# DUF962 domain-containing protein: a helical minibinder and its mutations

The most distinctive feature of this site is a tryptophan set among arginines, on a helical surface that turns greasier toward the end of the chain. The target is a DUF962 domain-containing protein from Myxococcota, and the sequence shown may be only one domain of it. Every structure and every outcome here is computed, not measured, so whether any of these designs really binds is unknown.

Target sequence: MTSSDDLYAATSFGEFWEHYQKLHANPRVRAAHAVATAAGLGLFFLAIKRRALALALAAPLVDHAIAQGSHRYFDGATTRPLRRPWWHARAEWRLFRETLRDAEYRLHDKL

Starting binder sequence: MKKLKKLYIIIVLLRENLDDLDYLFSRFYYENFGYDPDDFEDYPPYPENAGERAIIRLIILYKLIFI

The predicted pose of the binder on its target:
Amino acid sequence: MTSSDDLYAATSFGEFWEHYQKLHANPRVRAAHAVATAAGLGLFFLAIKRRALALALAAPLVDHAIAQGSHRYFDGATTRPLRRPWWHARAEWRLFRETLRDAEYRLHDKL
Amino acid sequence: MKKLKKLYIIIVLLRENLDDLDYLFSRFYYENFGYDPDDFEDYPPYPENAGERAIIRLIILYKLIFI
């Protein structure tokens, strides 16, 4: 059983990632994090296109709100991104890449 | 089936570029600010044509999404 305390006690990213995966094992939570990452990326690139600082600042807020909301509604887990901001960001990106890989495999089977 | 195949190609190209970006940032971070044992362990030589491949993937993504 993994708690948020175990996550932030990690001494390497590999250990951090193992606990991160367990906290995000719920498929609905994983899907919500993928939506959060996509929304944040979309807002960030729109901010660049429109030269709108407000959209760039909103991107991480929207990402965080969707991600925390998924924990509130689906599994009750708690994360503290400011304790390990680089490792947390890297883990979030790895989770998104895994979501893309899962989608890739499912679409491949349908072709 | 054109839409499904198009979606598949978009997902693959996006994932490949995100994988390359993660590797690049992890390598840069390790060399300048400290280390992450996973970054150190995942430090193979980056192919000489990696930039060219990334640009080609971006061109294909642009055509698939916007054209």

The central tryptophan is target W93. Around it lie target R90, R94, R97 and R101, with W86 and W87 to one side. Further along come L100, A103, E104, L107, H108, K110 and L111. The binder is a minibinder of 67 residues, and its first helix covers most of this surface. A loop then reaches toward target F13 and R90, and a second helix follows. Each trial is compared with the baseline, meaning the best design so far.

## Trial 1: D19→K + S26→Y

Q: Binder D19, in the first helix, forms salt bridges with target R97 and R101. Further along the same helix, binder S26 hydrogen-bonds to target R90. What happens when D19 becomes lysine and S26 becomes tyrosine?

A: The pair is predicted to impair binding, and the baseline stays as it is. The model settles on no reliable pose, so no new contacts can be read. A likely reason is charge: lysine puts a positive group where an acid had faced two arginines. The share due to S26→Y remains unknown.

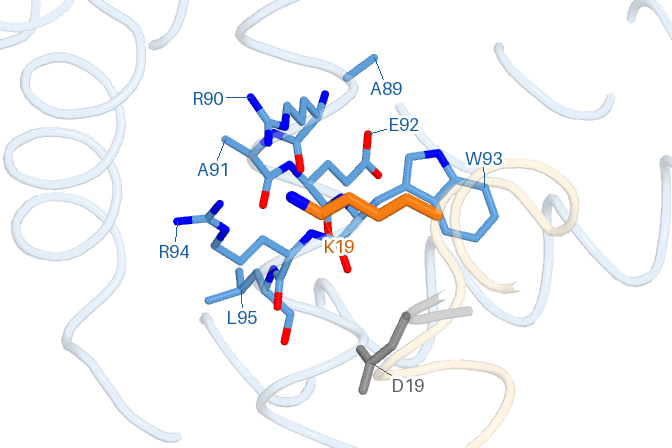
Close-up of D19→K laid onto the earlier design's pose, near target R90, W93 and R94, with the old side chain gray, the new one orange and the target's residues blue. The close-ups each come from a single predicted structure, whose polar contacts are dashed; the text follows the consensus of the predictions, so the two can differ.

## Trial 2: R15→Y + L61→I

Q: Binder R15 packs against target L100 and R101 and forms a salt bridge with target E104, though its charge also sits close to the like charge of R101. Binder L61, in the second helix, has no steady contact with the target. How does the design fare with tyrosine at 15 and isoleucine at 61?

A: This combination is expected to hurt binding, so neither mutation is carried forward. Again the modelled pose is unreliable. Tyrosine cannot replace the salt bridge to E104, which may be the main loss, but L61→I changes at the same time and its effect is not isolated.

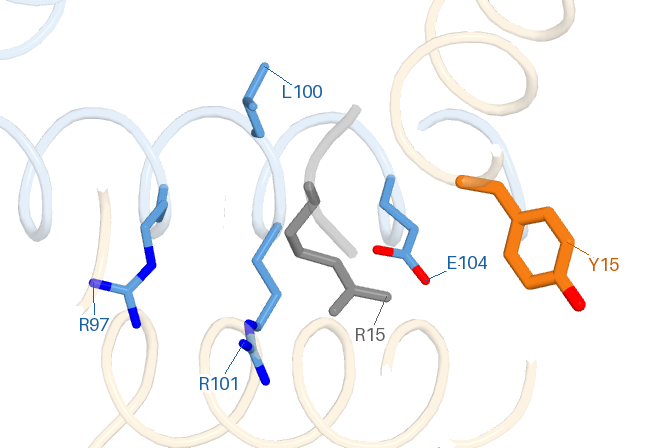
Close-up of R15→Y laid onto the earlier design's pose, with target R97, L100, R101 and E104.

## Trial 3: D22→E + Y29→M

Q: Binder D22 forms salt bridges with target R90 and R97 and packs on R97. Binder Y29, near the end of the first helix, packs on target W86. What do a longer acid at 22 and a flexible, greasy methionine at 29 do?

A: Together they are predicted to improve binding, and both enter the baseline. E22 now forms salt bridges with R94 and R97 and packs on W93 and R94, while M29 keeps the contact with W86. Glutamate's extra length may help it reach this part of the arginine cluster while keeping the negative charge. The two mutations are not separated, so neither can claim the gain.

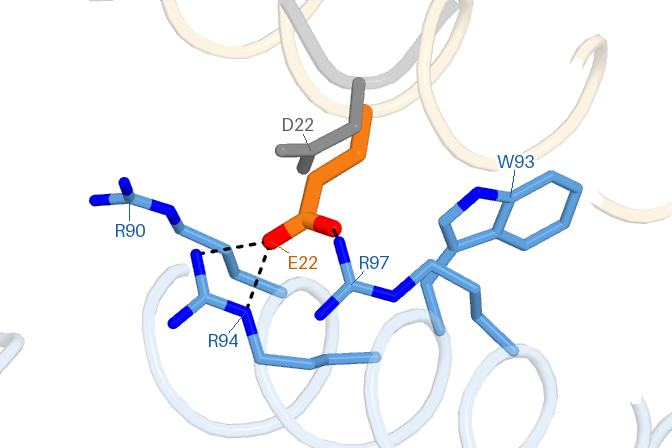
Close-up of D22→E with target R90, W93, R94 and R97.

## Trial 4: D19→E + A50→V

Q: Binder D19 packs on target R97 and forms salt bridges with R97 and R101. Binder A50, in the second helix, has no steady target contact. Does lengthening the acid at 19 and enlarging the side chain at 50 change the prediction?

A: Yes: the pair is predicted to be beneficial, and the baseline now carries E19 and V50. E19 still packs on R97 and keeps its salt bridge with R101, but the one with R97 is gone. Binder R15 also loses its packing on R97 and L100, and V50 still touches nothing steadily. The contacts therefore do not explain the gain, though the acid at 19 still suits its arginine neighbors.

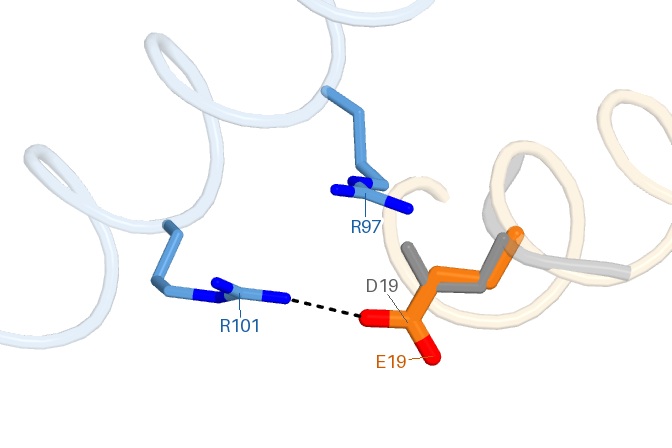
Close-up of D19→E with target R97 and R101.

## Trial 5: E19→D + S26→W + D38→L

Q: Binder E19 packs on target R97 and pairs with R101, while binder S26 hydrogen-bonds to target R90. In the loop, binder D38 makes only marginal contact with target S12. What follows if 19 returns to aspartate, 26 becomes tryptophan and 38 becomes leucine?

A: The triple mutation is predicted to impair binding strongly, and the baseline is unchanged. No dependable pose emerges. Aspartate keeps the negative charge at 19, so charge loss there cannot be the cause. Bulky tryptophan in place of small, polar serine is one possible problem, but the three mutations cannot be told apart.

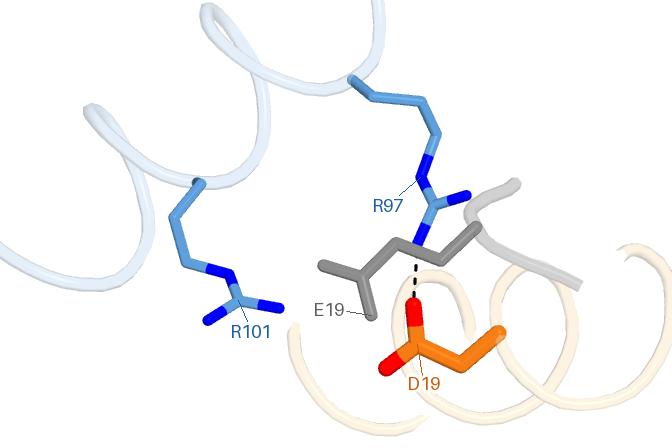
Close-up of E19→D with target R97 and R101.

## Trial 6: L21→F + F25→M

Q: Binder L21 and F25 both pack on target W93 from the first helix. What if the aromatic ring moves to 21 and a flexible methionine takes over at 25?

A: This exchange is expected to help, and F21 and M25 join the baseline. F21 packs on W93, whereas M25 packs on W86, so the two side chains now cover two target tryptophans. R15 also regains its packing on R97 and L100. An aromatic residue beside W93 and a pliable one beside W86 are a sensible chemical match, though the credit belongs to the pair.

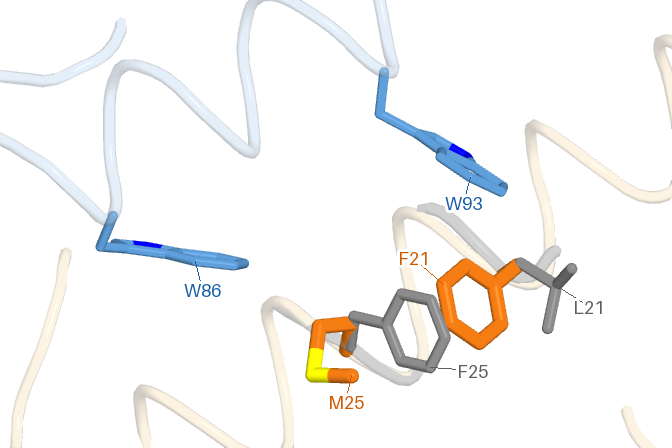
Close-up of F25→M and L21→F with target W86 and W93.

## Trial 7: K5→Y + L7→P

Q: Near the start of the first helix, binder K5 only grazes target L111, and binder L7 packs on target L107. How does the interface respond to tyrosine at 5 and proline at 7?

A: Binding is predicted to suffer a large loss, and the baseline stays put. The model offers no trustworthy pose. Proline fits poorly inside a helix, so L7→P is the likelier culprit, but K5→Y is not tested apart from it.

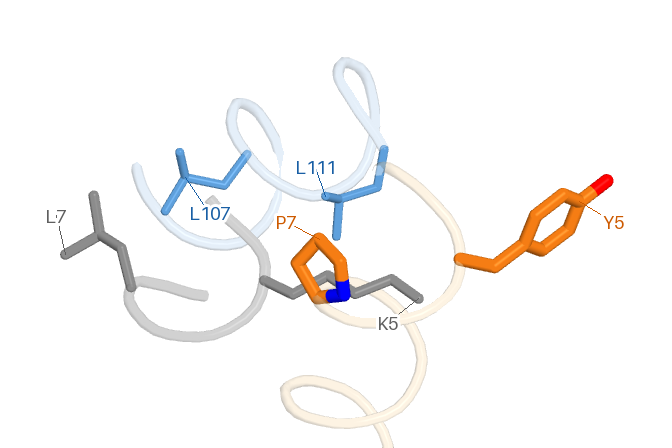
Close-up of L7→P and K5→Y laid onto the earlier design's pose, with target L107 and L111.

## Trial 8: I11→V + V12→S

Q: Binder I11 packs on target L100, A103 and E104, and its neighbor V12 packs on E104. Can the first be trimmed to valine and the second made polar as serine?

A: The change is predicted to be neutral, and the baseline is kept. V11 gives up L100 but packs on L107, still touching A103 and E104. S12 packs on E104 and also hydrogen-bonds to it. Elsewhere, binder D36 gains packing on target W87 while M25 loses W86. Small gains and losses may simply cancel.

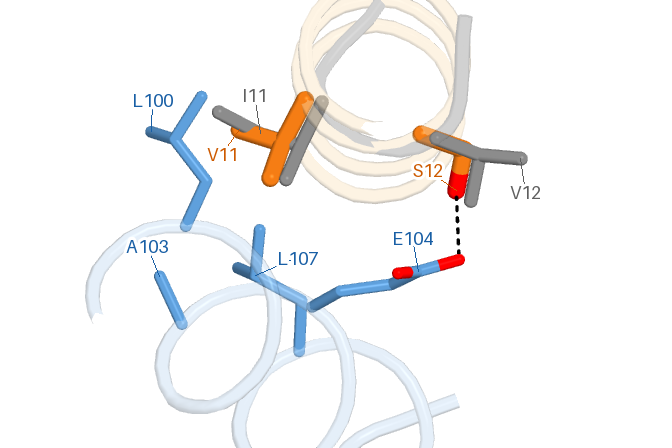
Close-up of I11→V and V12→S with target L100, A103, E104 and L107.

## Trial 9: S26→D

Q: In the current baseline, binder S26 makes only slight contact with target W86 and R90. With an arginine so near, what does an aspartate do here, as the only mutation?

A: It is predicted to be deleterious, and S26 remains. D26 does gain a salt bridge with R90 and packs on it. Yet E22 loses its salt bridge and packing with R94, and the backbone hydrogen bond from binder L18 to W93 disappears. The new charge pair may cost more in neighboring contacts than it returns.

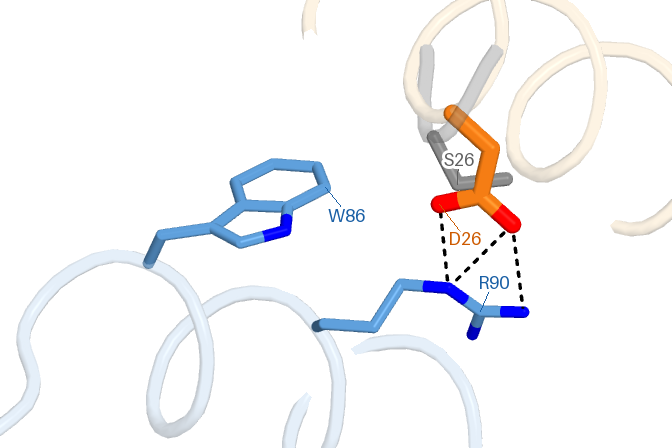
Close-up of S26→D with target W86 and R90.

## Trial 10: L4→K + I11→V

Q: Binder L4 packs on target L107, K110 and L111, and binder I11 packs on L100, A103 and E104. What do a lysine at 4 and a valine at 11 bring?

A: Little change is expected in binding, so the baseline holds. K4 keeps only its packing on K110, and V11 again exchanges L100 for L107. R15 loses packing on R97, and E22 loses a salt bridge with R90. The lysine sits near a target lysine without a clear predicted penalty, perhaps because it is long and flexible enough to keep its charge in water.

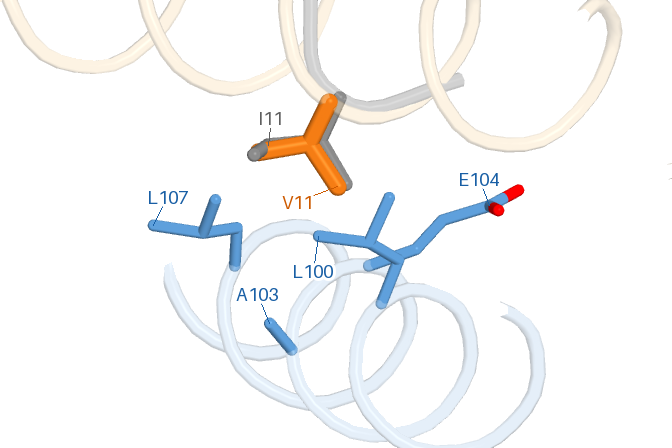
Close-up of I11→V with target L100, A103, E104 and L107.

## Trial 11: L4→K + E41→V

Q: Here binder L4, packed on target L107, K110 and L111, again becomes lysine. Binder E41, a loop residue without steady target contact, becomes valine. Is the result different with this partner?

A: No, the prediction is essentially flat, and the baseline does not move. K4 now only skims K110 and L111, V41 still makes no steady contact, and R15 loses its packing on R97. Most of the leucine's contact at 4 seems dispensable, at least in these two pairings.

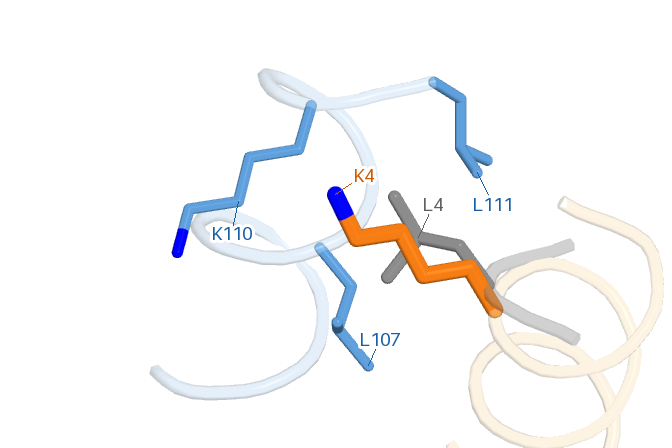
Close-up of L4→K with target L107, K110 and L111.

## Trial 12: L4→E + L7→V

Q: What if binder L4, on target L107, K110 and L111, becomes glutamate while binder L7, on target L107, shrinks to valine?

A: The two together are predicted to impair binding severely, and the baseline remains. No reliable pose is found. An acid near K110 might look favorable, so simple charge matching does not account for the result. Valine's smaller side chain could weaken packing on L107, but that is not isolated.

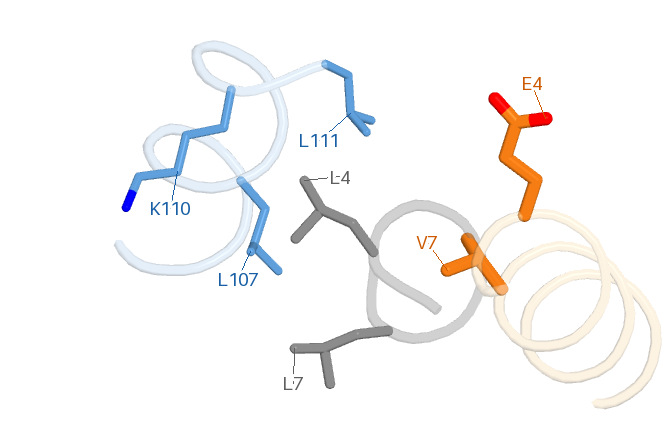
Close-up of L4→E and L7→V laid onto the earlier design's pose, with target L107, K110 and L111.

## Trial 13: L4→E + N49→E

Q: Now the glutamate at binder position 4, replacing a leucine packed on target L107, K110 and L111, comes with N49→E, in a loop without steady target contact. How does this version fare?

A: Badly: a large loss is predicted, and neither mutation is kept. The pose is again unreliable. L4→E is common to both strongly unfavorable pairs, which makes it suspect, but the contacts give no clear reason.

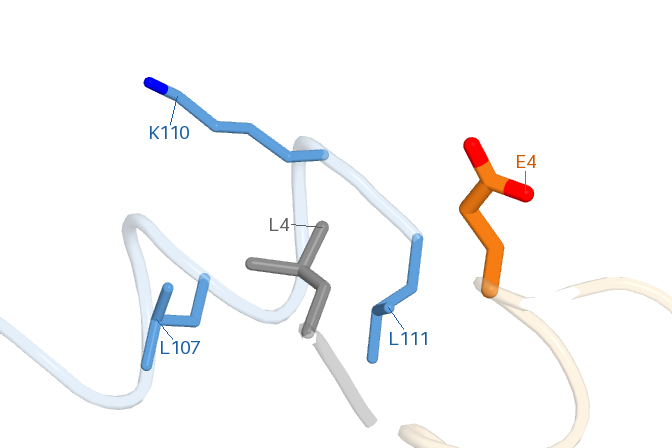
Close-up of L4→E laid onto the earlier design's pose, with target L107, K110 and L111.

## Trial 14: Y8→S + I11→F

Q: Binder Y8 packs on target E104, L107, H108 and L111, and binder I11 packs on L100, A103 and E104. What happens when the large ring at 8 is cut to serine and a ring appears at 11 instead?

A: This is expected to hurt a great deal, and the baseline keeps Y8 and I11. S8 packs only on L107, with a hydrogen bond to H108. F11 packs on A103, E104 and L107. Serine is too small to cover what tyrosine covered, a likely part of the loss, though F11 may contribute.

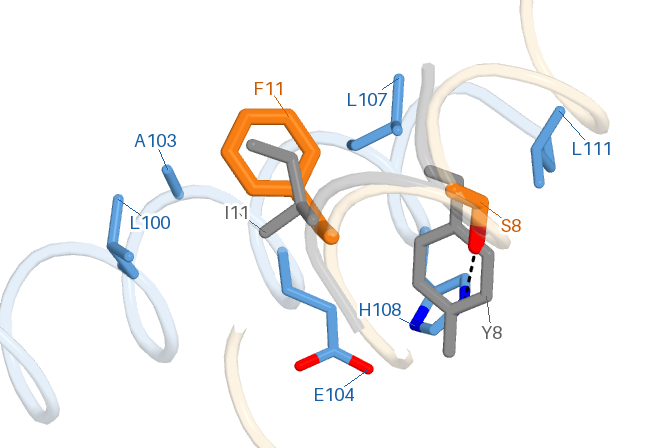
Close-up of I11→F and Y8→S with target L100, A103, E104, L107, H108 and L111.

## Trial 15: V12→I + E19→K

Q: Binder V12 packs on target E104, while binder E19 packs on R97 and forms a salt bridge with R101. What do isoleucine at 12 and lysine at 19 do?

A: The pair is predicted to be deleterious, leaving the baseline as before. I12 still packs on E104. K19 still packs on R97, but the salt bridge with R101 is gone. Replacing an acid with a base among arginines probably explains at least part of the loss, while the effect of V12→I is unresolved.

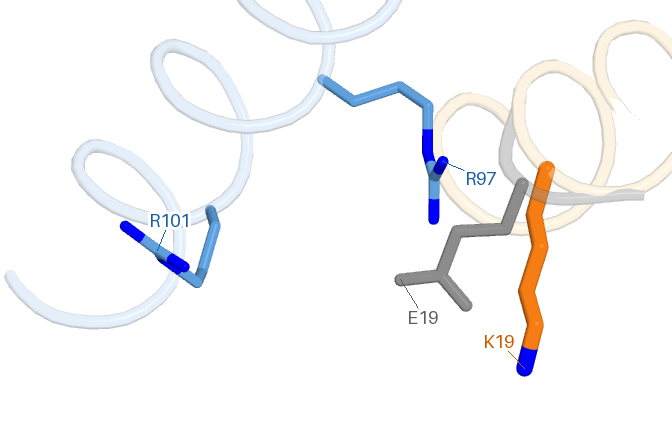
Close-up of E19→K with target R97 and R101.

## Trial 16: L18→A

Q: Binder L18 packs on target W93, F96, R97 and L100, and its backbone hydrogen-bonds to W93. What if this side chain alone is cut back to alanine?

A: The single mutation is predicted to improve binding, and A18 enters the baseline. The backbone hydrogen bond survives, as does packing on W93 and R97, while F96 and L100 are released. Binder L14 now packs on L100. A smaller residue may relieve crowding at the center of the interface, an inference the contacts allow but do not prove.

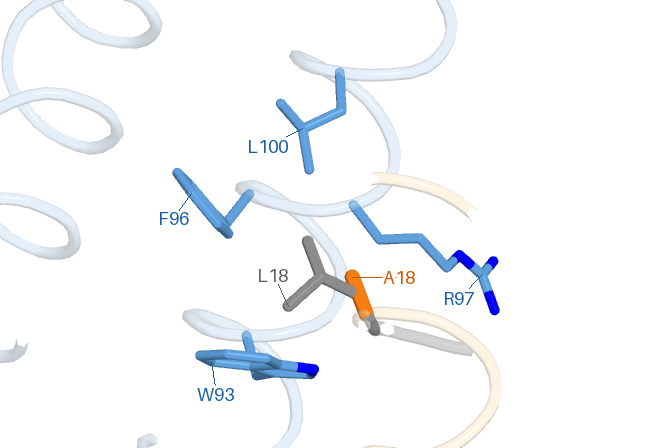
Close-up of L18→A with target W93, F96, R97 and L100.

## Trial 17: L4→K + K5→E + S26→F

Q: In this baseline, binder L4 packs on target K110 and L111, K5 only brushes L111, and S26 packs on W86 and R90. What do lysine at 4, glutamate at 5 and phenylalanine at 26 do together?

A: The triple mutation is predicted to be beneficial, and all three residues join the baseline. K4, E5 and F26 themselves make only light contact. Around them, M25 gains packing on W93, D39 packs on R90, and Y43 hydrogen-bonds to R90, while I11 loses L100 and E22 loses its salt bridge with R90. The contacts near R90 may help, but no single mutation can be credited.

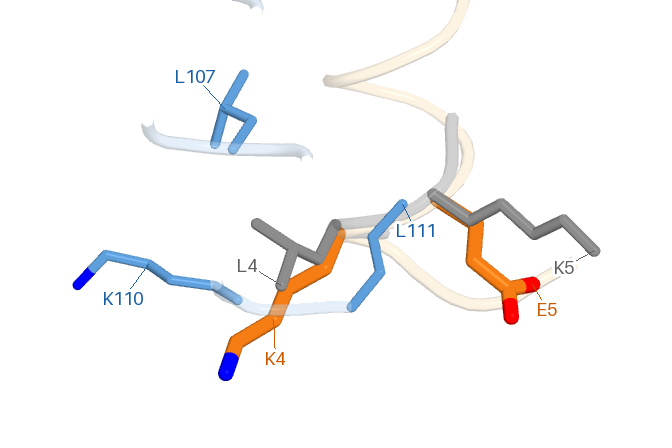
Close-up of L4→K and K5→E with target L107, K110 and L111.

## The final design

Q: Which design is the overall best?

A: It is the baseline after trial 17, carrying L4→K, K5→E, L18→A, D19→E, L21→F, D22→E, F25→M, S26→F, Y29→M and A50→V. It is predicted to bind far better than the starting design, with a confidently modelled interface.

Final binder sequence: MKKKEKLYIIIVLLRENAEDFEYLMFRFMYENFGYDPDDFEDYPPYPENVGERAIIRLIILYKLIFI

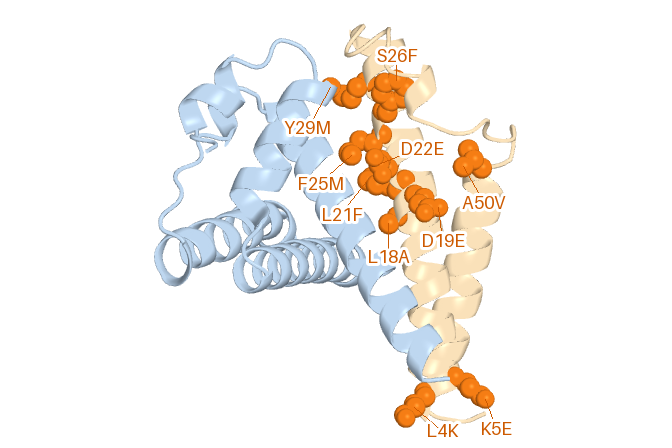
The whole final complex, with the target pale blue, the binder pale orange and the side chains that differ from the start shown as orange spheres.

## What this target wants from a binder

Q: Which positions carry the interface, and what should each offer?

A: The predictions favor acids facing the arginines. Binder E19 and E22 serve R94, R97 and R101, while loop residues D36, D39 and D42 form salt bridges with R90. Lysine at 19 appears in two unfavorable pairs and is best avoided. R15 is worth keeping for its salt bridge with E104, although its replacement was tested only alongside another mutation.

Around the tryptophans, the favored pattern is F21 on W93, M25 on W86 and W93, and M29 on W86, with small A18 at the center. Only the alanine is supported by a mutation tested alone.

Toward the end of the target chain, the predictions favor keeping Y8 as a broad aromatic cover and L7 as a greasy contact on L107. Position 11 tolerates isoleucine or valine. At position 4, lysine is acceptable in every combination tried, while glutamate accompanies two large losses. Proline within the first helix is a poor bet.

Position 26 calls for caution. Aspartate alone is unfavorable despite its salt bridge, and larger aromatics appear in both losing and winning combinations. The broader lesson is that a new contact helps only if its neighbors keep theirs.